# Mutations in a nanobody against a Bacillota HTH cro/C1-type domain-containing protein

Target, an HTH cro/C1-type domain-containing protein from Bacillota: MRRKGAERDSIYMVVAKNIKYYRKSRNMTQAQLAEKTEYSHEFIRRIEAPNSRKNFSLDTVSNIARALDIDIELLFEKREVETEKQP

Starting nanobody (residues numbered sequentially along the chain): QVQLQESGGGLVQAGGSLRLSCAASAALSSIKVMGWYRQAPGKERAAAAAANDDGNTLAADSVKGRFTISRDNAKNTVYLQMNSLKPEDTAVYYCAATVYTGGRERYWGQGTQVTVSS

This is the structural model for those sequences.
Amino acid sequence: MRRKGAERDSIYMVVAKNIKYYRKSRNMTQAQLAEKTEYSHEFIRRIEAPNSRKNFSLDTVSNIARALDIDIELLFEKREVETEKQP
Amino acid sequence: QVQLQESGGGLVQAGGSLRLSCAASAALSSIKVMGWYRQAPGKERAAAAAANDDGNTLAADSVKGRFTISRDNAKNTVYLQMNSLKPEDTAVYYCAATVYTGGRERYWGQGTQVTVSS
């Protein structure tokens, strides 16, 4: 069923997708990221989960970016699904 | 290359307000993320608020509820509305933009001083 209204991804969805992407690119588990950030494993799991976005701040994003060794802006960039090209 | 021109800094009493502006020379279609960073005396530069090109915003806990970032795509300008200012907000505020013009590049403004007196 198609959702009504053109709503943009929330900032929390954008960040969650990026955290997962960059964490996996470094072969890092959620537990390892939790350890490196000194957050609980459950907190990291909740941040990455699509329906569990509560009240984290730019400070949290910054700490995670530091643990992933990336610029914070990479967590804010909306990652686009590649569009199909038709000849 | 992108130039960022900051304005609106100055001296203000605690409890007061300021609005910072950052005008970008590049079209916003090439700017993916814009934000405000600040560096207080003796501290590292830290992100205060950021906005992506989809209008998503987020702010640091220390300024949440007091600072609001907004983006005017028609003017290629980002704003930081700072309310209920505290002496702890005293810092040099930098505008930053991330653009893709052949690779990912980050540009910084020159910084504008905000001083909050008691």
């Amino acid at each position: 069923m198609r959702r009504k209204g053109a709503e943009r991804d929330s900032i929390y969805m954008v960040v969650a997708k990026n955290i997962k992407y960059y964490r996996k690119s470094r072969n890092m588990t959620q537990a390892q990221l939790a350890e490196k950030t000194e957050y609980s494993h459950e907190f990291i799991r909740r941040i990455e989960a699509p329906n569990s976005r509560k009240n984290f701040s730019l400070d949290t994003v910054s700490n995670i970016a530091r643990a992933l060794d990336i610029d914070i802006e990479l967590l804010f960039e909306k990652r686009e699904v590649e569009t199909e090209k038709q000849p | 290359q992108v130039q960022l021109q900051e304005s609106g800094g100055g001296l203000v009493q605690a409890g007061g307000s300021l609005r910072l502006s950052c005008a970008a020379s590049a079209a916003l279609s090439s700017i993916k993320v814009m934000g405000w960073y600040r560096q207080a005396p003796g501290k590292e530069r830290a992100a205060a608020a950021a906005a992506n090109d989809d209008g998503n915003t987020l702010a640091a806990d220390s300024v949440k509820g007091r600072f609001t970032i907004s983006r005017d795509n028609a003017k290629n300008t980002v704003y930081l509305q700072m309310n209920s200012l505290k002496p702890e907000d005293t810092a040099v505020y930098y505008c930053a933009a991330t653009v893709y013009t052949g690779g990912r590049e980050r540009y910084w403004g020159q910084g504008t001083q905000v001083t909050v007196s008691s």

All structures and effects reported here come from computer prediction, not from measurement.

1. The first variant combined D54L and N56I in the nanobody's CDR2 with Y100W in CDR3. D54 had formed a salt bridge with target K78, N56 had hydrogen-bonded to the backbone of target D9 and touched I11, and Y100 had rested against target E77. Together the mutations weakened the predicted interaction and were discarded. The variant could not be placed reliably on the target. Removing polar partners for K78 and D9 may have contributed, but no single mutation could be blamed.

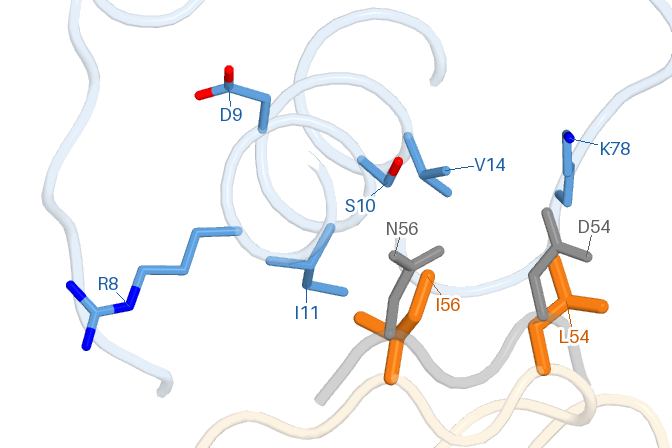
N56I and D54L near target D9, I11 and K78, with old side chains in gray, new ones in orange and target residues in blue. Each close-up shows one of several predicted models, with close polar atoms joined by dashes; the text follows the consensus of the predictions, so the two can differ.

2. T98L replaced a CDR3 threonine that lay against target E73. Binding was modelled for this mutation, which helped, and the variant became the best design so far. Leucine kept the E73 contact and also reached target L74, while nanobody R104 traded its salt bridge with target D71 for contact with E77. The longer nonpolar side chain probably covered L74 and the carbon stem of E73 more fully.

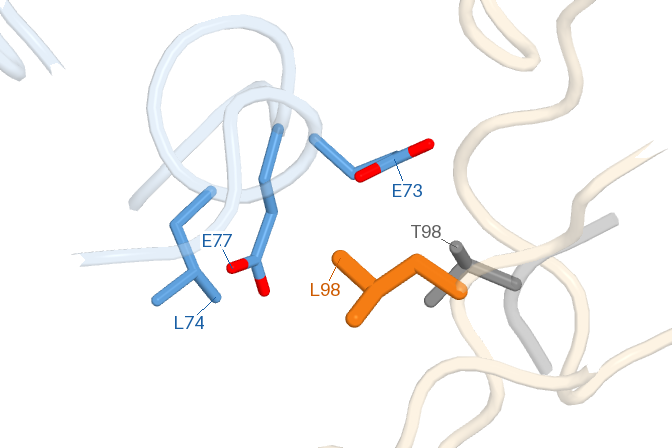
T98L with target E73, L74 and E77.

3. L58F enlarged a CDR2 leucine that sat among target Y12, F56, S57, L58 and F76. Versus the best design so far, this variant was predicted to bind far more weakly, and it was dropped. The ring reached target I11 and V61, but nanobody A59 lost its backbone hydrogen bond to target L58, and nanobody D61 lost its bonds to target S57 and D59. The extra bulk apparently pushed the neighboring backbones apart.

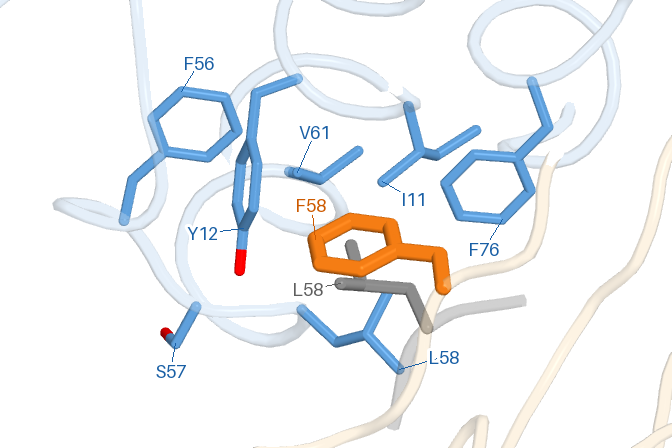
L58F among target I11, Y12, F56, S57, L58, V61 and F76.

4. D54E lengthened the CDR2 acid paired with target K78. The mutation left the predicted interaction essentially unchanged and was not kept. Glutamate preserved the salt bridge and added a backbone hydrogen bond to target R8, but also came near the like charge of target E80. These effects may have cancelled.

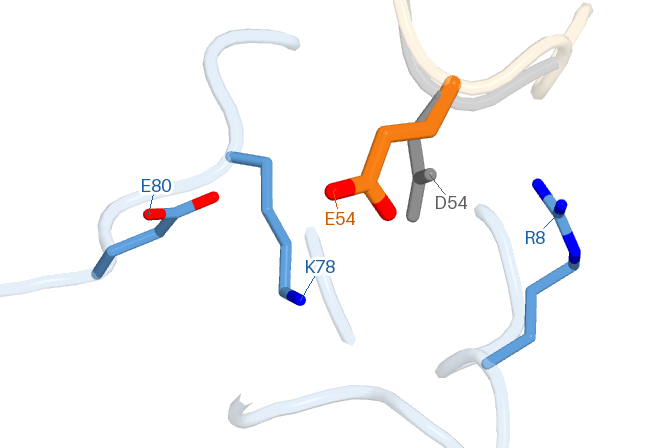
D54E with target R8, K78 and E80.

5. The next variant carried A50T and A59L in CDR2 and R106Y in CDR3. A50 had touched target F76, A59 had bonded to target L58 through its backbone, and R106 had formed salt bridges with target D71 and E73. The combination hurt modelled binding and was set aside. T50 added contact with target L58, and L59 kept the backbone bond. Y106 still touched both acids but could form no salt bridge, and nanobody L98 lost contact with target L74. The missing charge was a plausible cause, although it was not isolated.

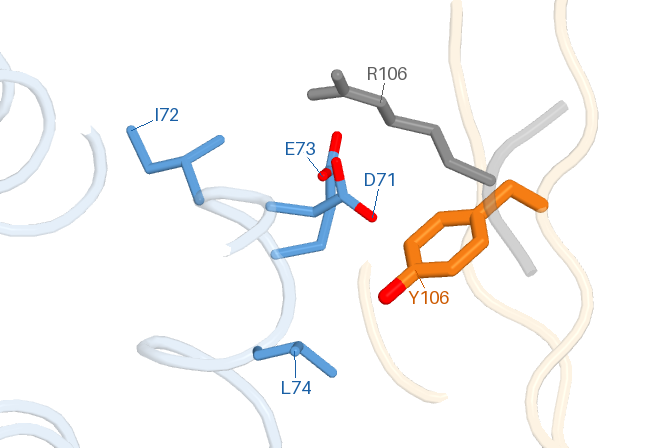
R106Y with target D71, I72, E73 and L74.

6. G103T added a side chain at a CDR3 position that had no consistent contact with the target. The variant was predicted to be the stronger binder and became the best design so far. Threonine made no lasting contact either, so the contacts did not explain the gain. One possibility was that replacing a flexible glycine steadied the loop.

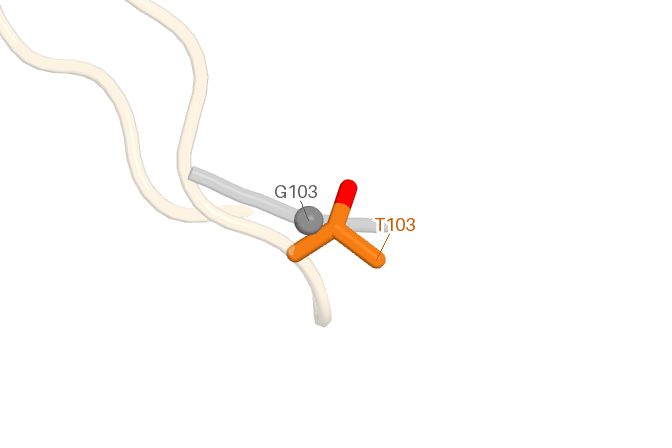
G103T, with no target residue near enough to be drawn.

7. K32V shortened a CDR1 lysine that lay against target E77. This mutation weakened the predicted interaction, so lysine stayed. Valine still touched E77, but nanobody L98 no longer did. A long, positive side chain may have suited this acidic spot better than a short, branched one, even without a salt bridge.

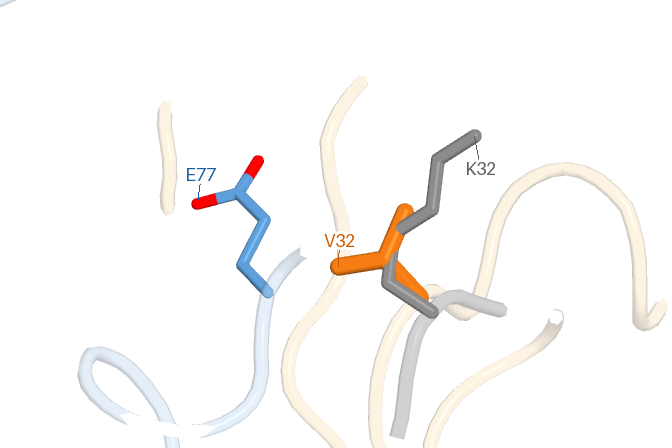
K32V beside target E77.

8. A96D, L98D and R106F were made together in CDR3. A96 had only grazed target E73, L98 had packed against target E73, L74 and E77, and R106 had paired with target D71 and E73. In the modelling, the set hurt binding severely and was discarded. No dependable bound arrangement emerged. Adding acids and removing a positive charge beside an acidic surface probably caused repulsion, though each mutation's share remained unknown.

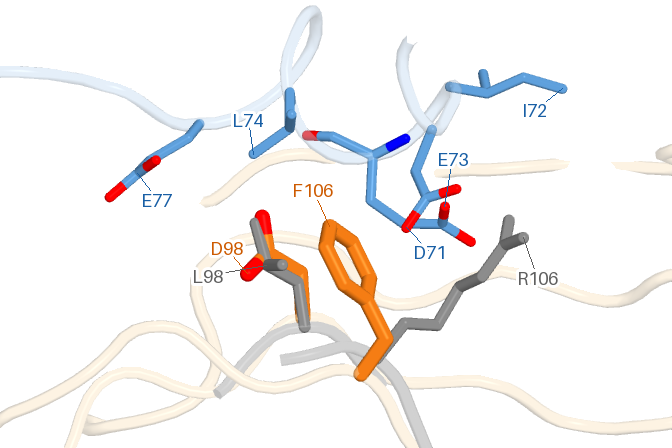
R106F and L98D, laid onto the earlier design's pose, with target D71, I72, E73, L74 and E77.

9. R106K exchanged the CDR3 arginine that bridged target D71 and E73 for another basic residue. Versus the best design so far, the variant was predicted to be about an equally good binder, and arginine was retained. Lysine kept the salt bridge with E73 but lost D71. This suggested that a positive charge near E73 mattered more than reaching both acids.

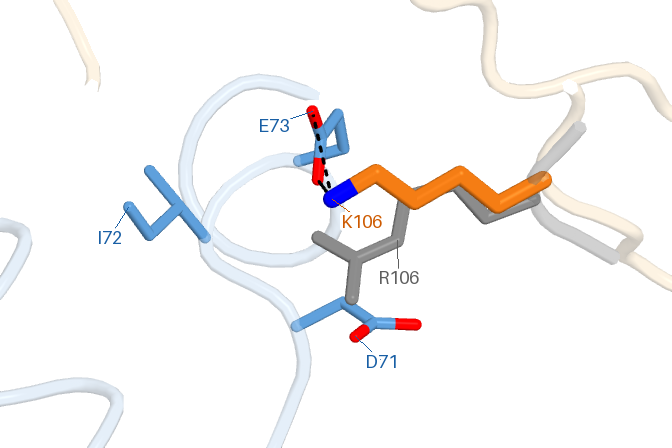
R106K with target D71, I72 and E73.

10. L98G removed the CDR3 side chain that covered target E73, L74 and E77. It greatly weakened the predicted interaction and was rejected. Glycine scarcely reached E73, while nanobody V33 lost contact with target E77 and framework Y37 stopped packing against E73. The leucine thus seemed both to fill space at the interface and to support its neighbors.

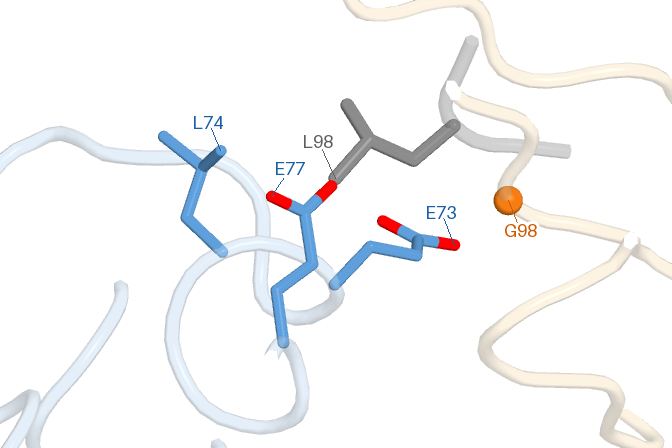
L98G with target E73, L74 and E77.

11. L58F was tried again, now in the design carrying G103T, where the nanobody's leucine touched target I11, Y12, F56, S57, L58 and F76. Modelled binding suffered, and the mutation was dropped. Phenylalanine kept all these contacts and added target V61, yet the hydrogen bonds from nanobody A59 and D61 disappeared as before. Wider hydrophobic contact apparently could not make up for them.

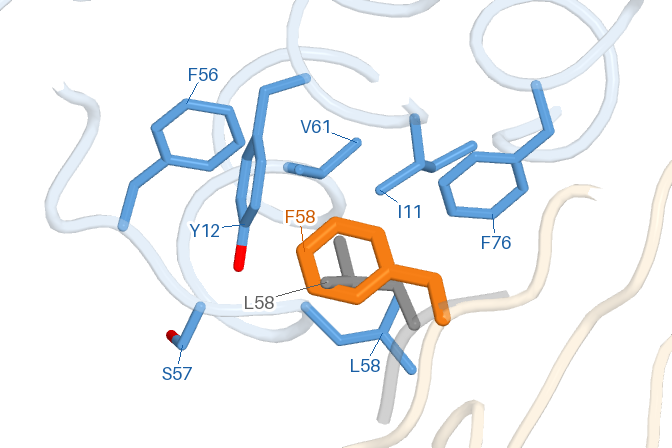
L58F surrounded by target I11, Y12, F56, S57, L58, V61 and F76.

12. L98M put a flexible, unbranched side chain in place of the CDR3 leucine lying on target E73, L74 and E77. The variant was expected to bind about as well as the best design so far, which stayed unchanged. Methionine touched the same residues, suggesting that nonpolar bulk counted for more here than exact shape.

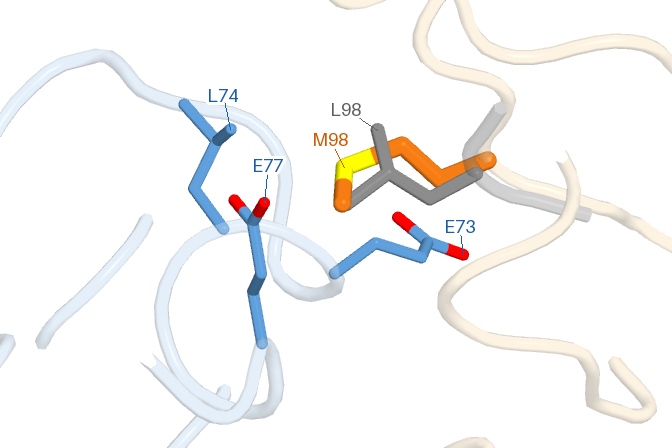
L98M with target E73, L74 and E77.

13. A59Q altered the CDR2 residue whose backbone bonded to the backbone of target L58. The mutation left the predicted interaction much as it was and was not carried forward. Glutamine kept that bond and added no contact, as would be expected at a position that worked through its main chain.

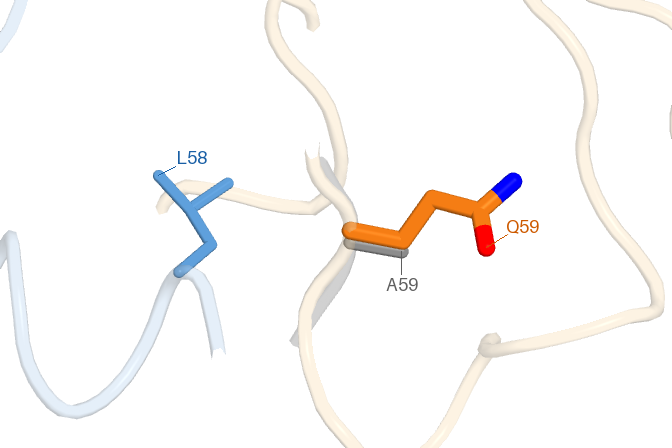
A59Q beside target L58.

14. N56Q and T57S in CDR2 were combined with R104Y in CDR3. N56 had bonded to the backbone of target D9 and touched I11, which T57 only brushed. R104 had packed against target L74 and E77 and formed salt bridges with E77 and E84, but lay near the like charge of target R79. The combination helped predicted binding and became the best design so far. Q56 preserved the asparagine's contacts, and S57 remained peripheral. Y104 packed against L74 and E77 and hydrogen-bonded to E77. A neutral ring may have covered this patch without repelling R79, but the gain could be credited only to the set.

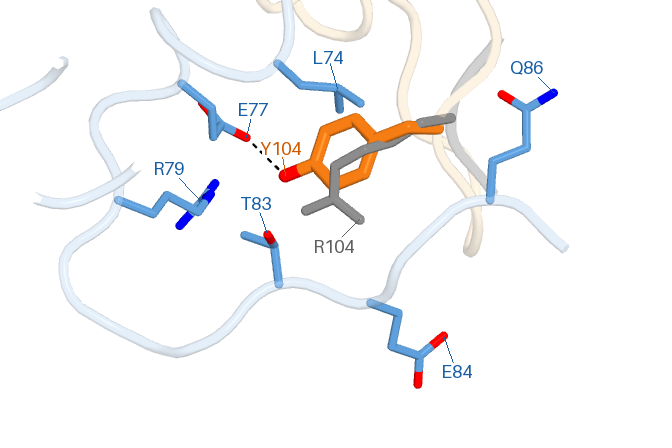
R104Y with target L74, E77, R79, T83, E84 and Q86.

15. D53S removed a CDR2 acid that made only glancing contact with target K78. The variant was predicted to bind about equally well and was not adopted. Serine was just as marginal, so the charge at this position had probably contributed little.

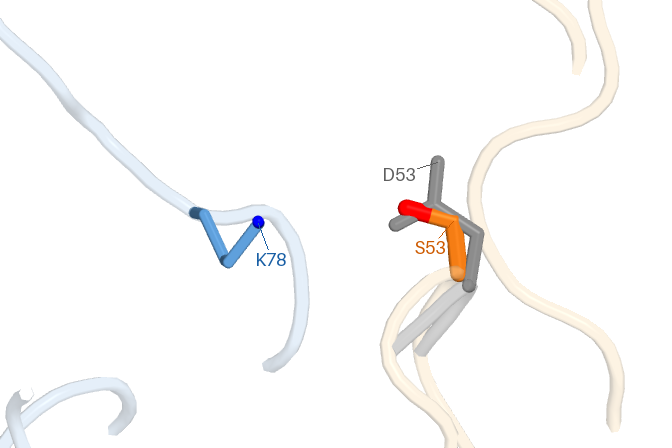
D53S near target K78.

16. Y100F removed the hydroxyl from a CDR3 tyrosine that by then only skimmed target E84. The predicted interaction hardly changed, and tyrosine stayed. Phenylalanine made no persistent target contact, and the hydroxyl appeared dispensable.

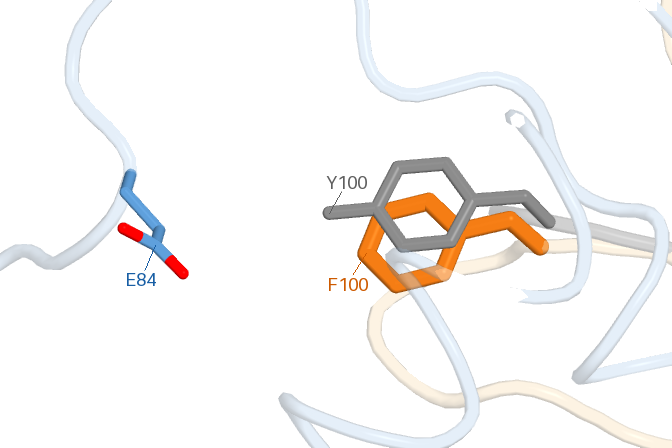
Y100F near target E84.

The best design overall was variant 14, which carried N56Q, T57S, T98L, G103T and R104Y: QVQLQESGGGLVQAGGSLRLSCAASAALSSIKVMGWYRQAPGKERAAAAAANDDGQSLAADSVKGRFTISRDNAKNTVYLQMNSLKPEDTAVYYCAALVYTGTYERYWGQGTQVTVSS

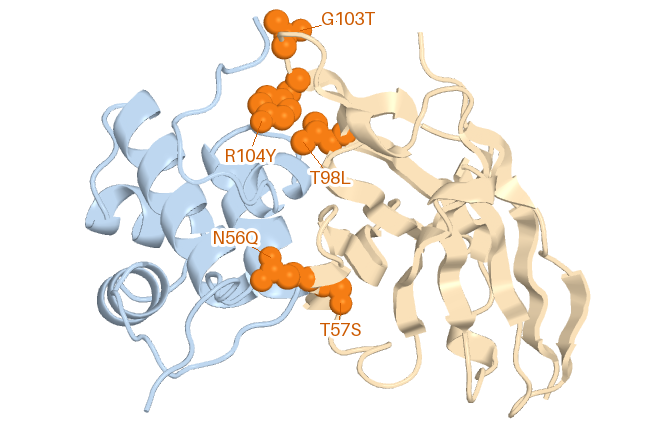
The final complex, with the target in pale blue, the nanobody in pale orange and side chains that differ from the start as orange spheres.

This design was predicted to bind far better than the starting nanobody, and its interface was modelled with confidence. In that model, nanobody T103 also touched target P87.

The predictions favored a binder that served two neighboring parts of the target. On the hydrophobic patch formed by target I11, Y12, F56, L58 and F76, they preferred leucine to phenylalanine at nanobody position 58, with A47 and A50 packing nearby. Hydrogen bonds to the target's backbone ringed this patch, from nanobody N52 to F76, Q56 to D9 and A59 to L58. On the largely acidic stretch of target D71, E73, L74 and E77, they favored leucine or methionine at nanobody position 98, lysine over valine at 32, and arginine or lysine at 106. Nanobody V33 and Y37 also met E73, and tyrosine at 104 belonged to a favorable combination. Nanobody position 54 accepted either acid beside target K78, while 53, 59 and 100 tolerated the single mutations tried. The clearest things to avoid were an aromatic ring at 58 and loss of the side chain at 98. Combined mutations also cautioned against placing acids opposite target E73, removing the charge at 106, or making 54 and 56 hydrophobic.